Nanobody mutants against a Streptomyces MDMPI C-terminal domain-containing protein

Target sequence: MHRYDAEAARGGTPSPIAPDFAVDGIDELLRGFHARSRSRLRSEEPRVLRVRAVDAGPDAVWTVRLSAEPPVTVRTAEGPAEAELSGPADRLYLALWNRTEVPRVTGDASLAALWRERAGI

Starting nanobody, numbered sequentially along the chain: QVQLVESGGGLVQAGGSLRLSCAASGFTFGIVAMRWYRQAPGKEREWVAAIFVGDGSTYYADSVKGRFTISRDNAKNTVYLQMNSLKPEDTAVYYCNVNAWINEENSERYWGQGTQVTVSA

Folding the sequences together gives this model.
């Protein structure tokens, strides 16, 4: 059971989200939800976005290939990326759900804007 | 230090073919997305085709699907655009492009000088 969602839903002072839970949530969002046809996340011109949880070890990194088809995401830091969304895993998780702003954006800011506009759930 | 040099443009009759080349240097070829754009007089620059040179995945704008083919020769750091069944509306300056990756403070798009393609009726 993942306690931080229950605590937030009750309206109390939120506990910090455990990094391993936040990483699992990011992975499910990127490789699960956004890989399906229901996701609105598209780019006619192929683009590459990186997502990095800076406090959860070297494996907490995702590379998202955007195209006119459903996104393809791989757990890798290898290769180029045009932009990176990064921060502590718990804050990054909430930002990717569009509940909060992204802690840090580097590279082409238009990819962060694309996420905000089209990645809503 | 990124350099892109297009070649292969020229004058061709409608229905004809041309092959454009883009020689790239100043970055590691093989893990990037390389793109062709075109700009007709009085119009905005538009995306035409893209290739992820590492795995060879290709993407095309609807206006050129089935007529144009993007390809690569990683040993020569070169991408090609084979243009078949050319139409007068394909007349444009064709540009090769690669985007900067996230280890640069500001994302920039790198462009070649362009090569003119003119399709006569």
């Amino acid at each position: 059971m993942h306690r931080y969602d229950a605590e937030a839903a009750r309206g109390g002072t939120p506990s910090p989200i455990a990094p391993d839970f936040a990483v699992d949530g990011i992975d499910e969002l990127l490789r699960g939800f956004h890989a399906r046809s229901r996701s609105r996340l598209r780019s006619e011109e192929p683009r590459v976005l990186r997502v990095r949880a800076v406090d959860a070890g070297p494996d907490a990194v995702w590379t998202v290939r955007l195209s006119a088809e459903p996104p393809v995401t791989v757990r890798t830091a290898e290769g180029p990326a045009e932009a990176e969304l990064s921060g502590p895993a718990d804050r990054l998780y909430l930002a990717l759900w569009n509940r909060t702003e992204v802690p840090r954006v580097t590279g082409d800011a238009s990819l962060a804007a694309l996420w905000r506009e089209r990645a809503g759930i | 230090q990124v350099q892109l040099v297009e070649s292969g443009g020229g004058l061709v009759q409608a229905g004809g073919s041309l092959r454009l080349s883009c020689a790239a240097s100043g970055f590691t070829f093989g893990i990037v997305a390389m793109r062709w754009y075109r700009q007709a007089p009085g119009k905005e620059r538009e995306w035409v085709a893209a290739i992820f040179v590492g795995d060879g995945s290709t993407y095309y704008a609807d206006s050129v699907k089935g007529r144009f083919t993007i390809s690569r020769d990683n040993a020569k750091n070169t991408v090609y655009l084979q243009m078949n069944s050319l139409k007068p509306e394909d007349t444009a300056v064709y540009y090769c492009n690669v985007n900067a990756w996230i280890n640069e403070e500001n994302s920039e798009r790198y462009w070649g000088q362009g090569t003119q393609v003119t399709v006569s009726a």

All structures and outcomes here are computed predictions, and none rests on a binding measurement.

1. The first mutant combined two edits in the nanobody's CDR1: I to N at position 31 and R to K at position 35. I31 had only grazed target P80, while R35 had formed salt bridges with target E45 and E82 and hydrogen-bonded to the target's P46 backbone. Computed binding went up, and this became the template, the design on which further edits were made. K35 kept those interactions, though it still sat near positively charged target R47. N31 rested against target G79, and binder S57 gained a hydrogen bond to target R65. Neither edit could be credited alone.

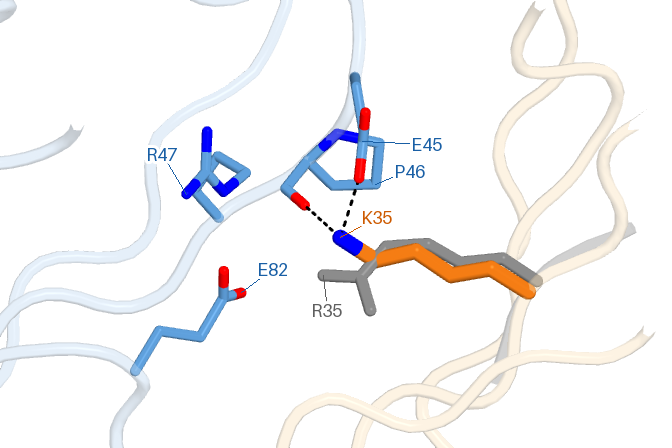
R to K at position 35 beside target E45, P46, R47 and E82, with the old side chain gray, the new one orange and the target blue. Only one of the repeated predictions is pictured each time, with dashes for its possible hydrogen bonds; only those that persist from model to model count as bonds in the text.

2. In CDR3, the edit was W to Y at position 101. The tryptophan had spread across target P80, A81, A83, E84, T106 and G107. This mutant underperformed in silico and was dropped. Y101 hydrogen-bonded to target A81 and E84 but covered less of the patch, suggesting that polar contacts did not make up for the broad indole surface.

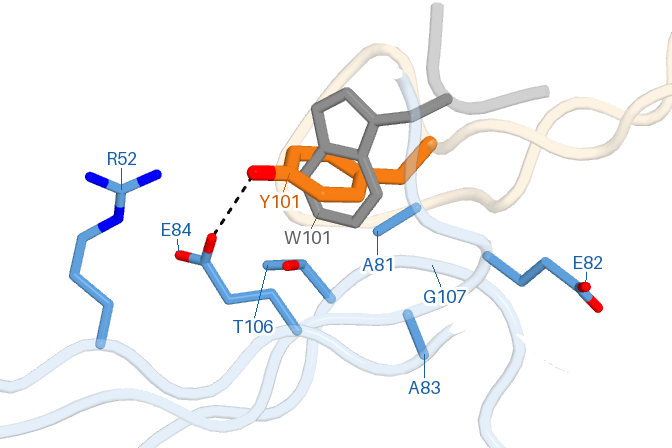
W to Y at position 101, with target A81, A83, E84, T106 and G107.

3. Next came N to L at position 31, where asparagine had leaned on target G79. The calculation favored it, and L31 joined the template. Leucine only brushed target G79 and P80, and the latter now met binder F52 instead of V32 and W101. A nonpolar side chain may have suited this glycine-proline stretch, but such light contacts did not clearly explain the gain.

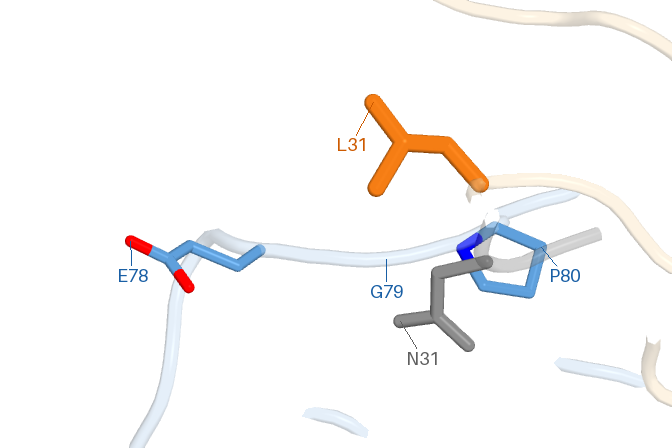
N to L at position 31, near target E78, G79 and P80.

4. L to F at position 31 replaced the leucine that lightly touched target G79 and P80. Computed binding went down, so L31 stayed. The ring lay against target T63, R65 and V74, while binder Y59 lost its hydrogen bond to R65 and binder R109 its salt bridge to target E82. The added bulk probably disturbed neighboring interactions.

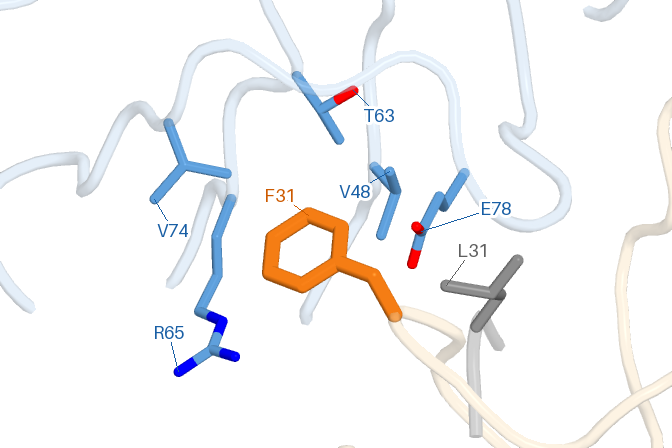
L to F at position 31, with the old binder laid onto the new pose near target T63, R65 and V74.

5. This mutant paired F to Y at position 52, in CDR2, with E to G at position 104, in CDR3. F52 had lain against target P46, V48, R65 and P80, and E104 had paired with target R104 and touched target T106. The combination was disfavored by the calculation and set aside. Y52 kept its neighbors except P80, while G104 made no lasting contact. The extra hydroxyl, the lost salt bridge or a looser loop could each have been responsible.

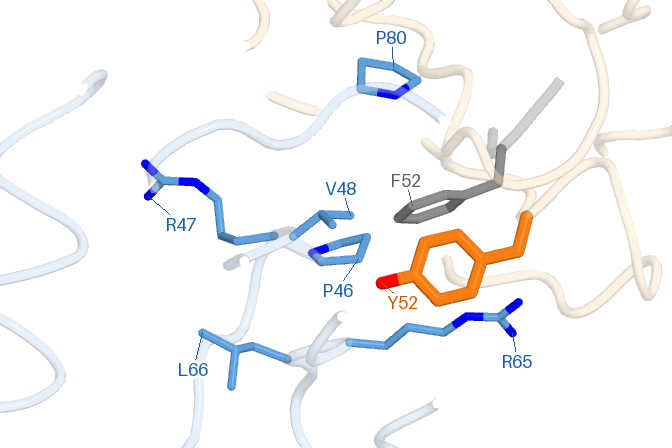
F to Y at position 52, among target P46, V48, R65 and P80.

6. F to M at position 52 removed the ring that sat against target P46, V48, R65 and P80. The edit was predicted to destabilize the complex and was not kept. Methionine reached only P46 and R65, and new polar contacts from CDR3 did not compensate. A flexible chain likely covered this surface less well than a flat ring.

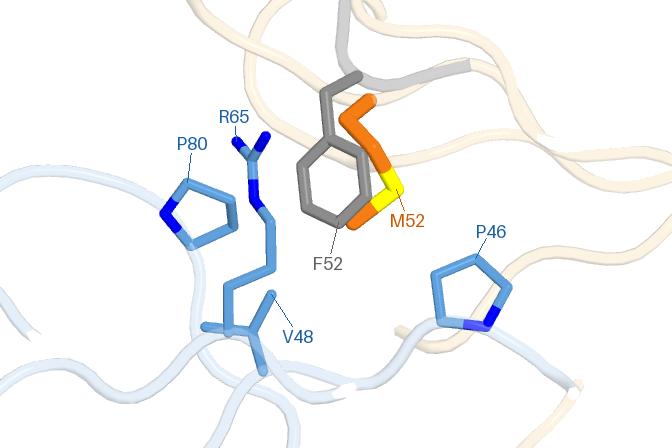
F to M at position 52, with target P46, V48, R65 and P80.

7. L to V at position 31 was combined with D to Y at position 55, in CDR2. L31 had skimmed target G79 and P80, and D55 had formed a salt bridge with target R65. Computed binding fell sharply, leaving the template unchanged. The pose moved, with V31 just reaching P80 and Y55 lying on R65 and G79. Losing the charge pair was a plausible cause, though the edits were not separated.

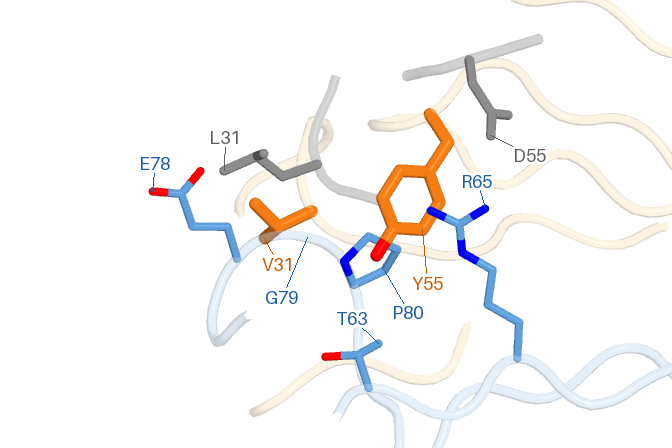
D to Y at position 55 and L to V at position 31, near target R65, G79 and P80.

8. R to H at position 109 changed a CDR3 arginine that had formed salt bridges with target E45, E82 and D108, despite lying near target R47. The mutant underperformed the template in silico and was discarded. H109 made only glancing contact with D108. Shorter and mostly neutral, histidine was presumably a poor partner for this acidic cluster.

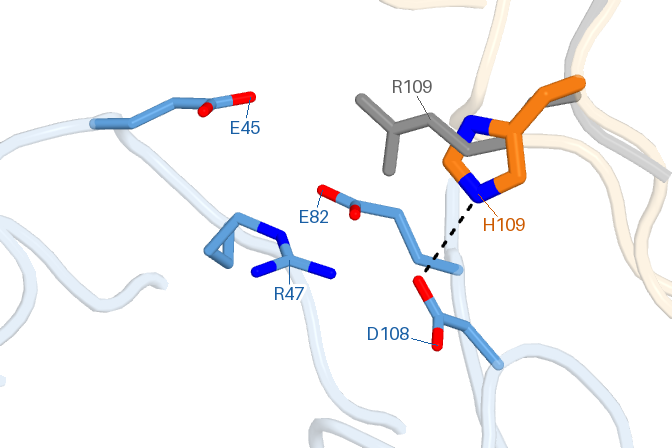
R to H at position 109, with target E45, R47, E82 and D108.

9. Also in CDR3, N to F at position 99 replaced a side chain resting against target E82. This was predicted to stabilize the complex, and F99 entered the template. The ring still lay on E82, while binder L31 and W101 settled onto target G79, and binder V32 took over from F52 at target P80. The larger side chain may have helped seat CDR1 and CDR3 against that target loop.

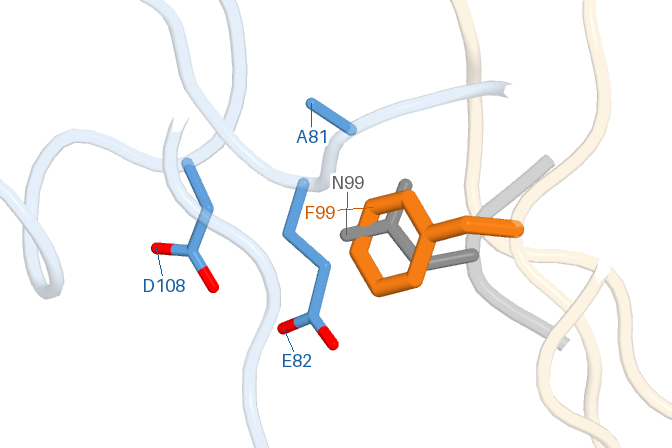
N to F at position 99, beside target A81, E82 and D108.

10. D to E at position 55 lengthened the acid paired with target R65. The calculation strongly disfavored it, and D55 remained. The salt bridge survived, but binder L31 and W101 came off target G79, and binder S107 lost its hydrogen bond to the target's A81 backbone. Accommodating the extra methylene may have strained the fit elsewhere.

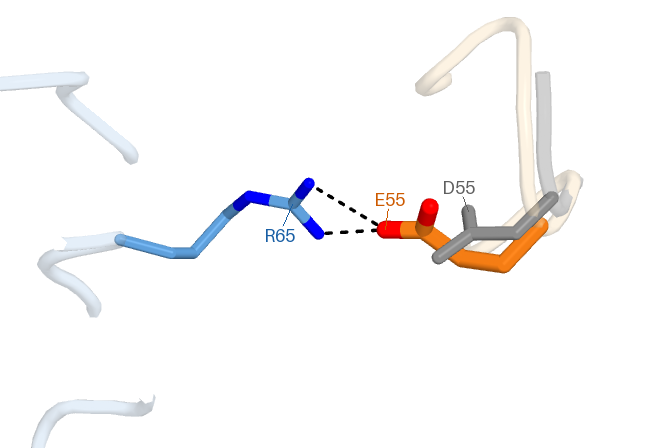
D to E at position 55, opposite target R65.

11. F to L at position 52 was tried with N to T at position 106, in CDR3. F52 had covered target P46, V48 and R65, whereas binder N106 had hardly touched target T106. The mutant underperformed by a wide margin in silico and was dropped. L52 lost P46, the new threonine only grazed target G107, and the nanobody changed position. This mutant alone could not show which edit mattered.

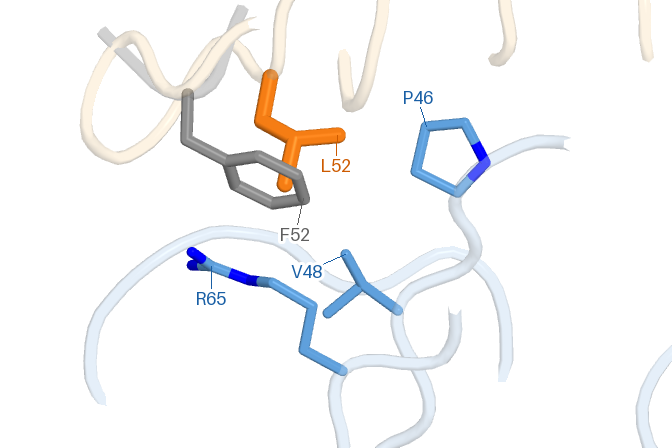
F to L at position 52 in the double mutant, with target P46, V48 and R65.

12. F to L at position 52 was then made alone, again replacing the ring on target P46, V48 and R65. Computed binding dropped steeply, so F52 stayed. The pose shifted here too, with L52 off P46 and binder L31 and W101 off target G79. The leucine was therefore enough to cause a large predicted loss without the edit at 106, probably because it could not span the same surface.

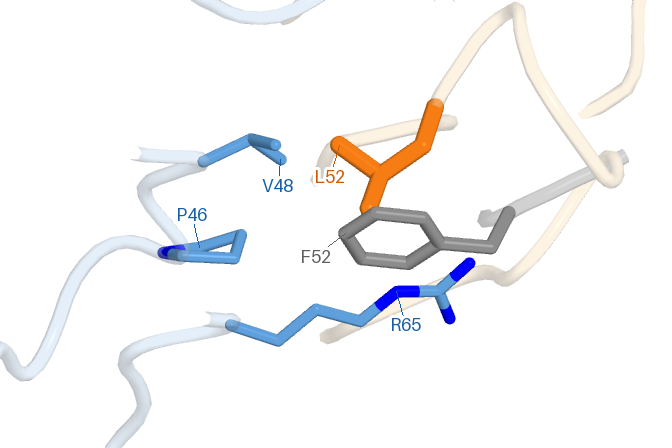
F to L at position 52 alone, with target P46, V48 and R65.

13. F to D at position 52 put an acid where the ring had met target P46, V48 and R65. It was predicted to destabilize the complex severely and was not adopted. D52 formed a salt bridge with R65 but gave up P46 and V48. Nonpolar coverage seemed to matter more here than another charge pair, particularly with binder D55 already engaging R65.

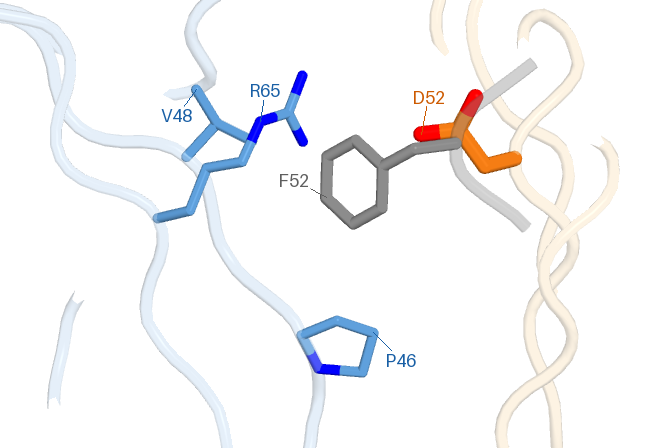
D in place of F at position 52, near target P46, V48 and R65.

14. W to F at position 101 shrank the side chain that now lay on target G79 and P80. The calculation disfavored the edit, and W101 was retained. F101 sat against target A81, E84 and T106 instead, and binder S107 lost its bond to the A81 backbone. As with tyrosine, a smaller ring apparently could not stand in for the indole.

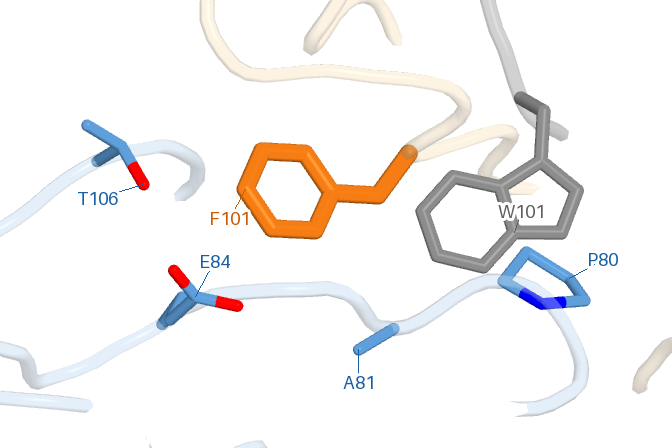
W to F at position 101, with the old binder laid onto the new pose near target P80, A81, E84 and T106.

15. Y to Q at position 59 changed a CDR2 tyrosine that had rested on target P46 and S67 and hydrogen-bonded to target R65. Computed binding went down markedly, and the template stood. Q59 kept only the P46 contact. Glutamine can form hydrogen bonds, but likely lacked the reach and rigid face that let tyrosine do both jobs.

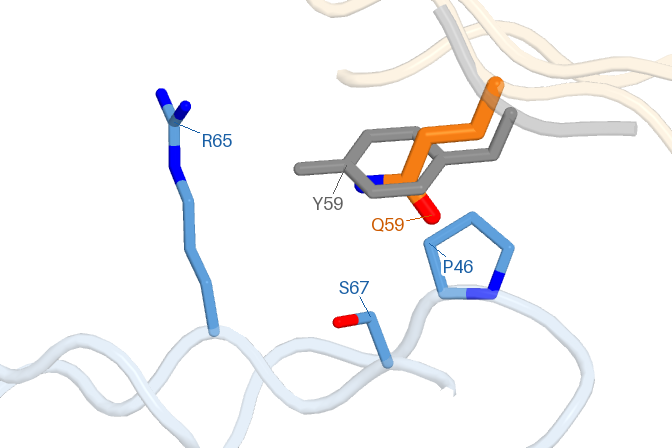
Y to Q at position 59, with target P46, R65 and S67.

16. D to N at position 55 neutralized the salt-bridge partner of target R65. In silico, this mutant fell far behind the template and was discarded. N55 held no steady contact with the target. Since the two side chains are nearly the same size, the missing charge was the likely cause.

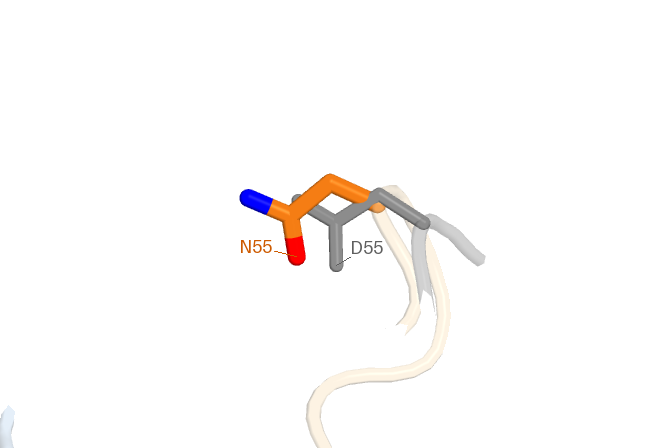
D to N at position 55, with the old binder laid onto the new pose and no target residue close enough to draw.

17. Y to R at position 59 came with S to R at position 107, in CDR3. Y59 had engaged target P46, S67 and R65, and S107 had hydrogen-bonded to the target's A81 backbone. The pair was heavily disfavored by the calculation and was not kept. R107 gained a salt bridge with target E84 and a hydrogen bond to target T106, but R59 lost S67 and brought positive charge close to R65. The glutamine result made position 59 the likelier culprit, though neither edit was tested alone.

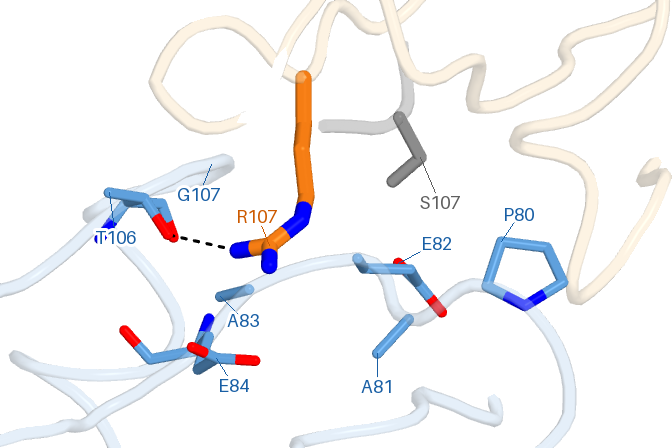
S to R at position 107, among target A81, E82, E84 and T106.

The best design overall was mutant 9, carrying L31, K35 and F99. It far outperformed the starting nanobody in silico, and its interface was predicted with confidence.

Final sequence: QVQLVESGGGLVQAGGSLRLSCAASGFTFGLVAMKWYRQAPGKEREWVAAIFVGDGSTYYADSVKGRFTISRDNAKNTVYLQMNSLKPEDTAVYYCNVFAWINEENSERYWGQGTQVTVSA

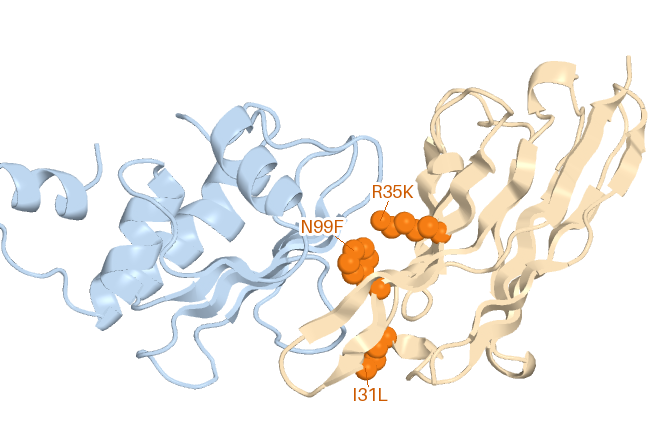
The final complex, with the target pale blue, the binder pale orange and the side chains that differ from the start as orange spheres.

For this target, the predictions favored aromatic cover around target P46, V48 and R65, supplied by binder F52 and Y59, with a short acid, binder D55, paired to R65. At the target's acidic E45 and E82, they favored positive partners, binder K35 and R109, even with target R47 nearby. Along the target's G79 to E82 loop, they favored nonpolar side chains: a medium-sized L31, an aromatic F99 and the broad W101. Binder Y37 and W47 also contacted the target's E44 to P46 stretch, but were never varied.

The calculations argued against giving up the rings at binder positions 52 and 59, lengthening or neutralizing D55, shrinking W101, putting phenylalanine at 31 or swapping R109 for histidine. New hydrogen bonds or salt bridges did not rescue predicted binding in the mutants that lost aromatic contact.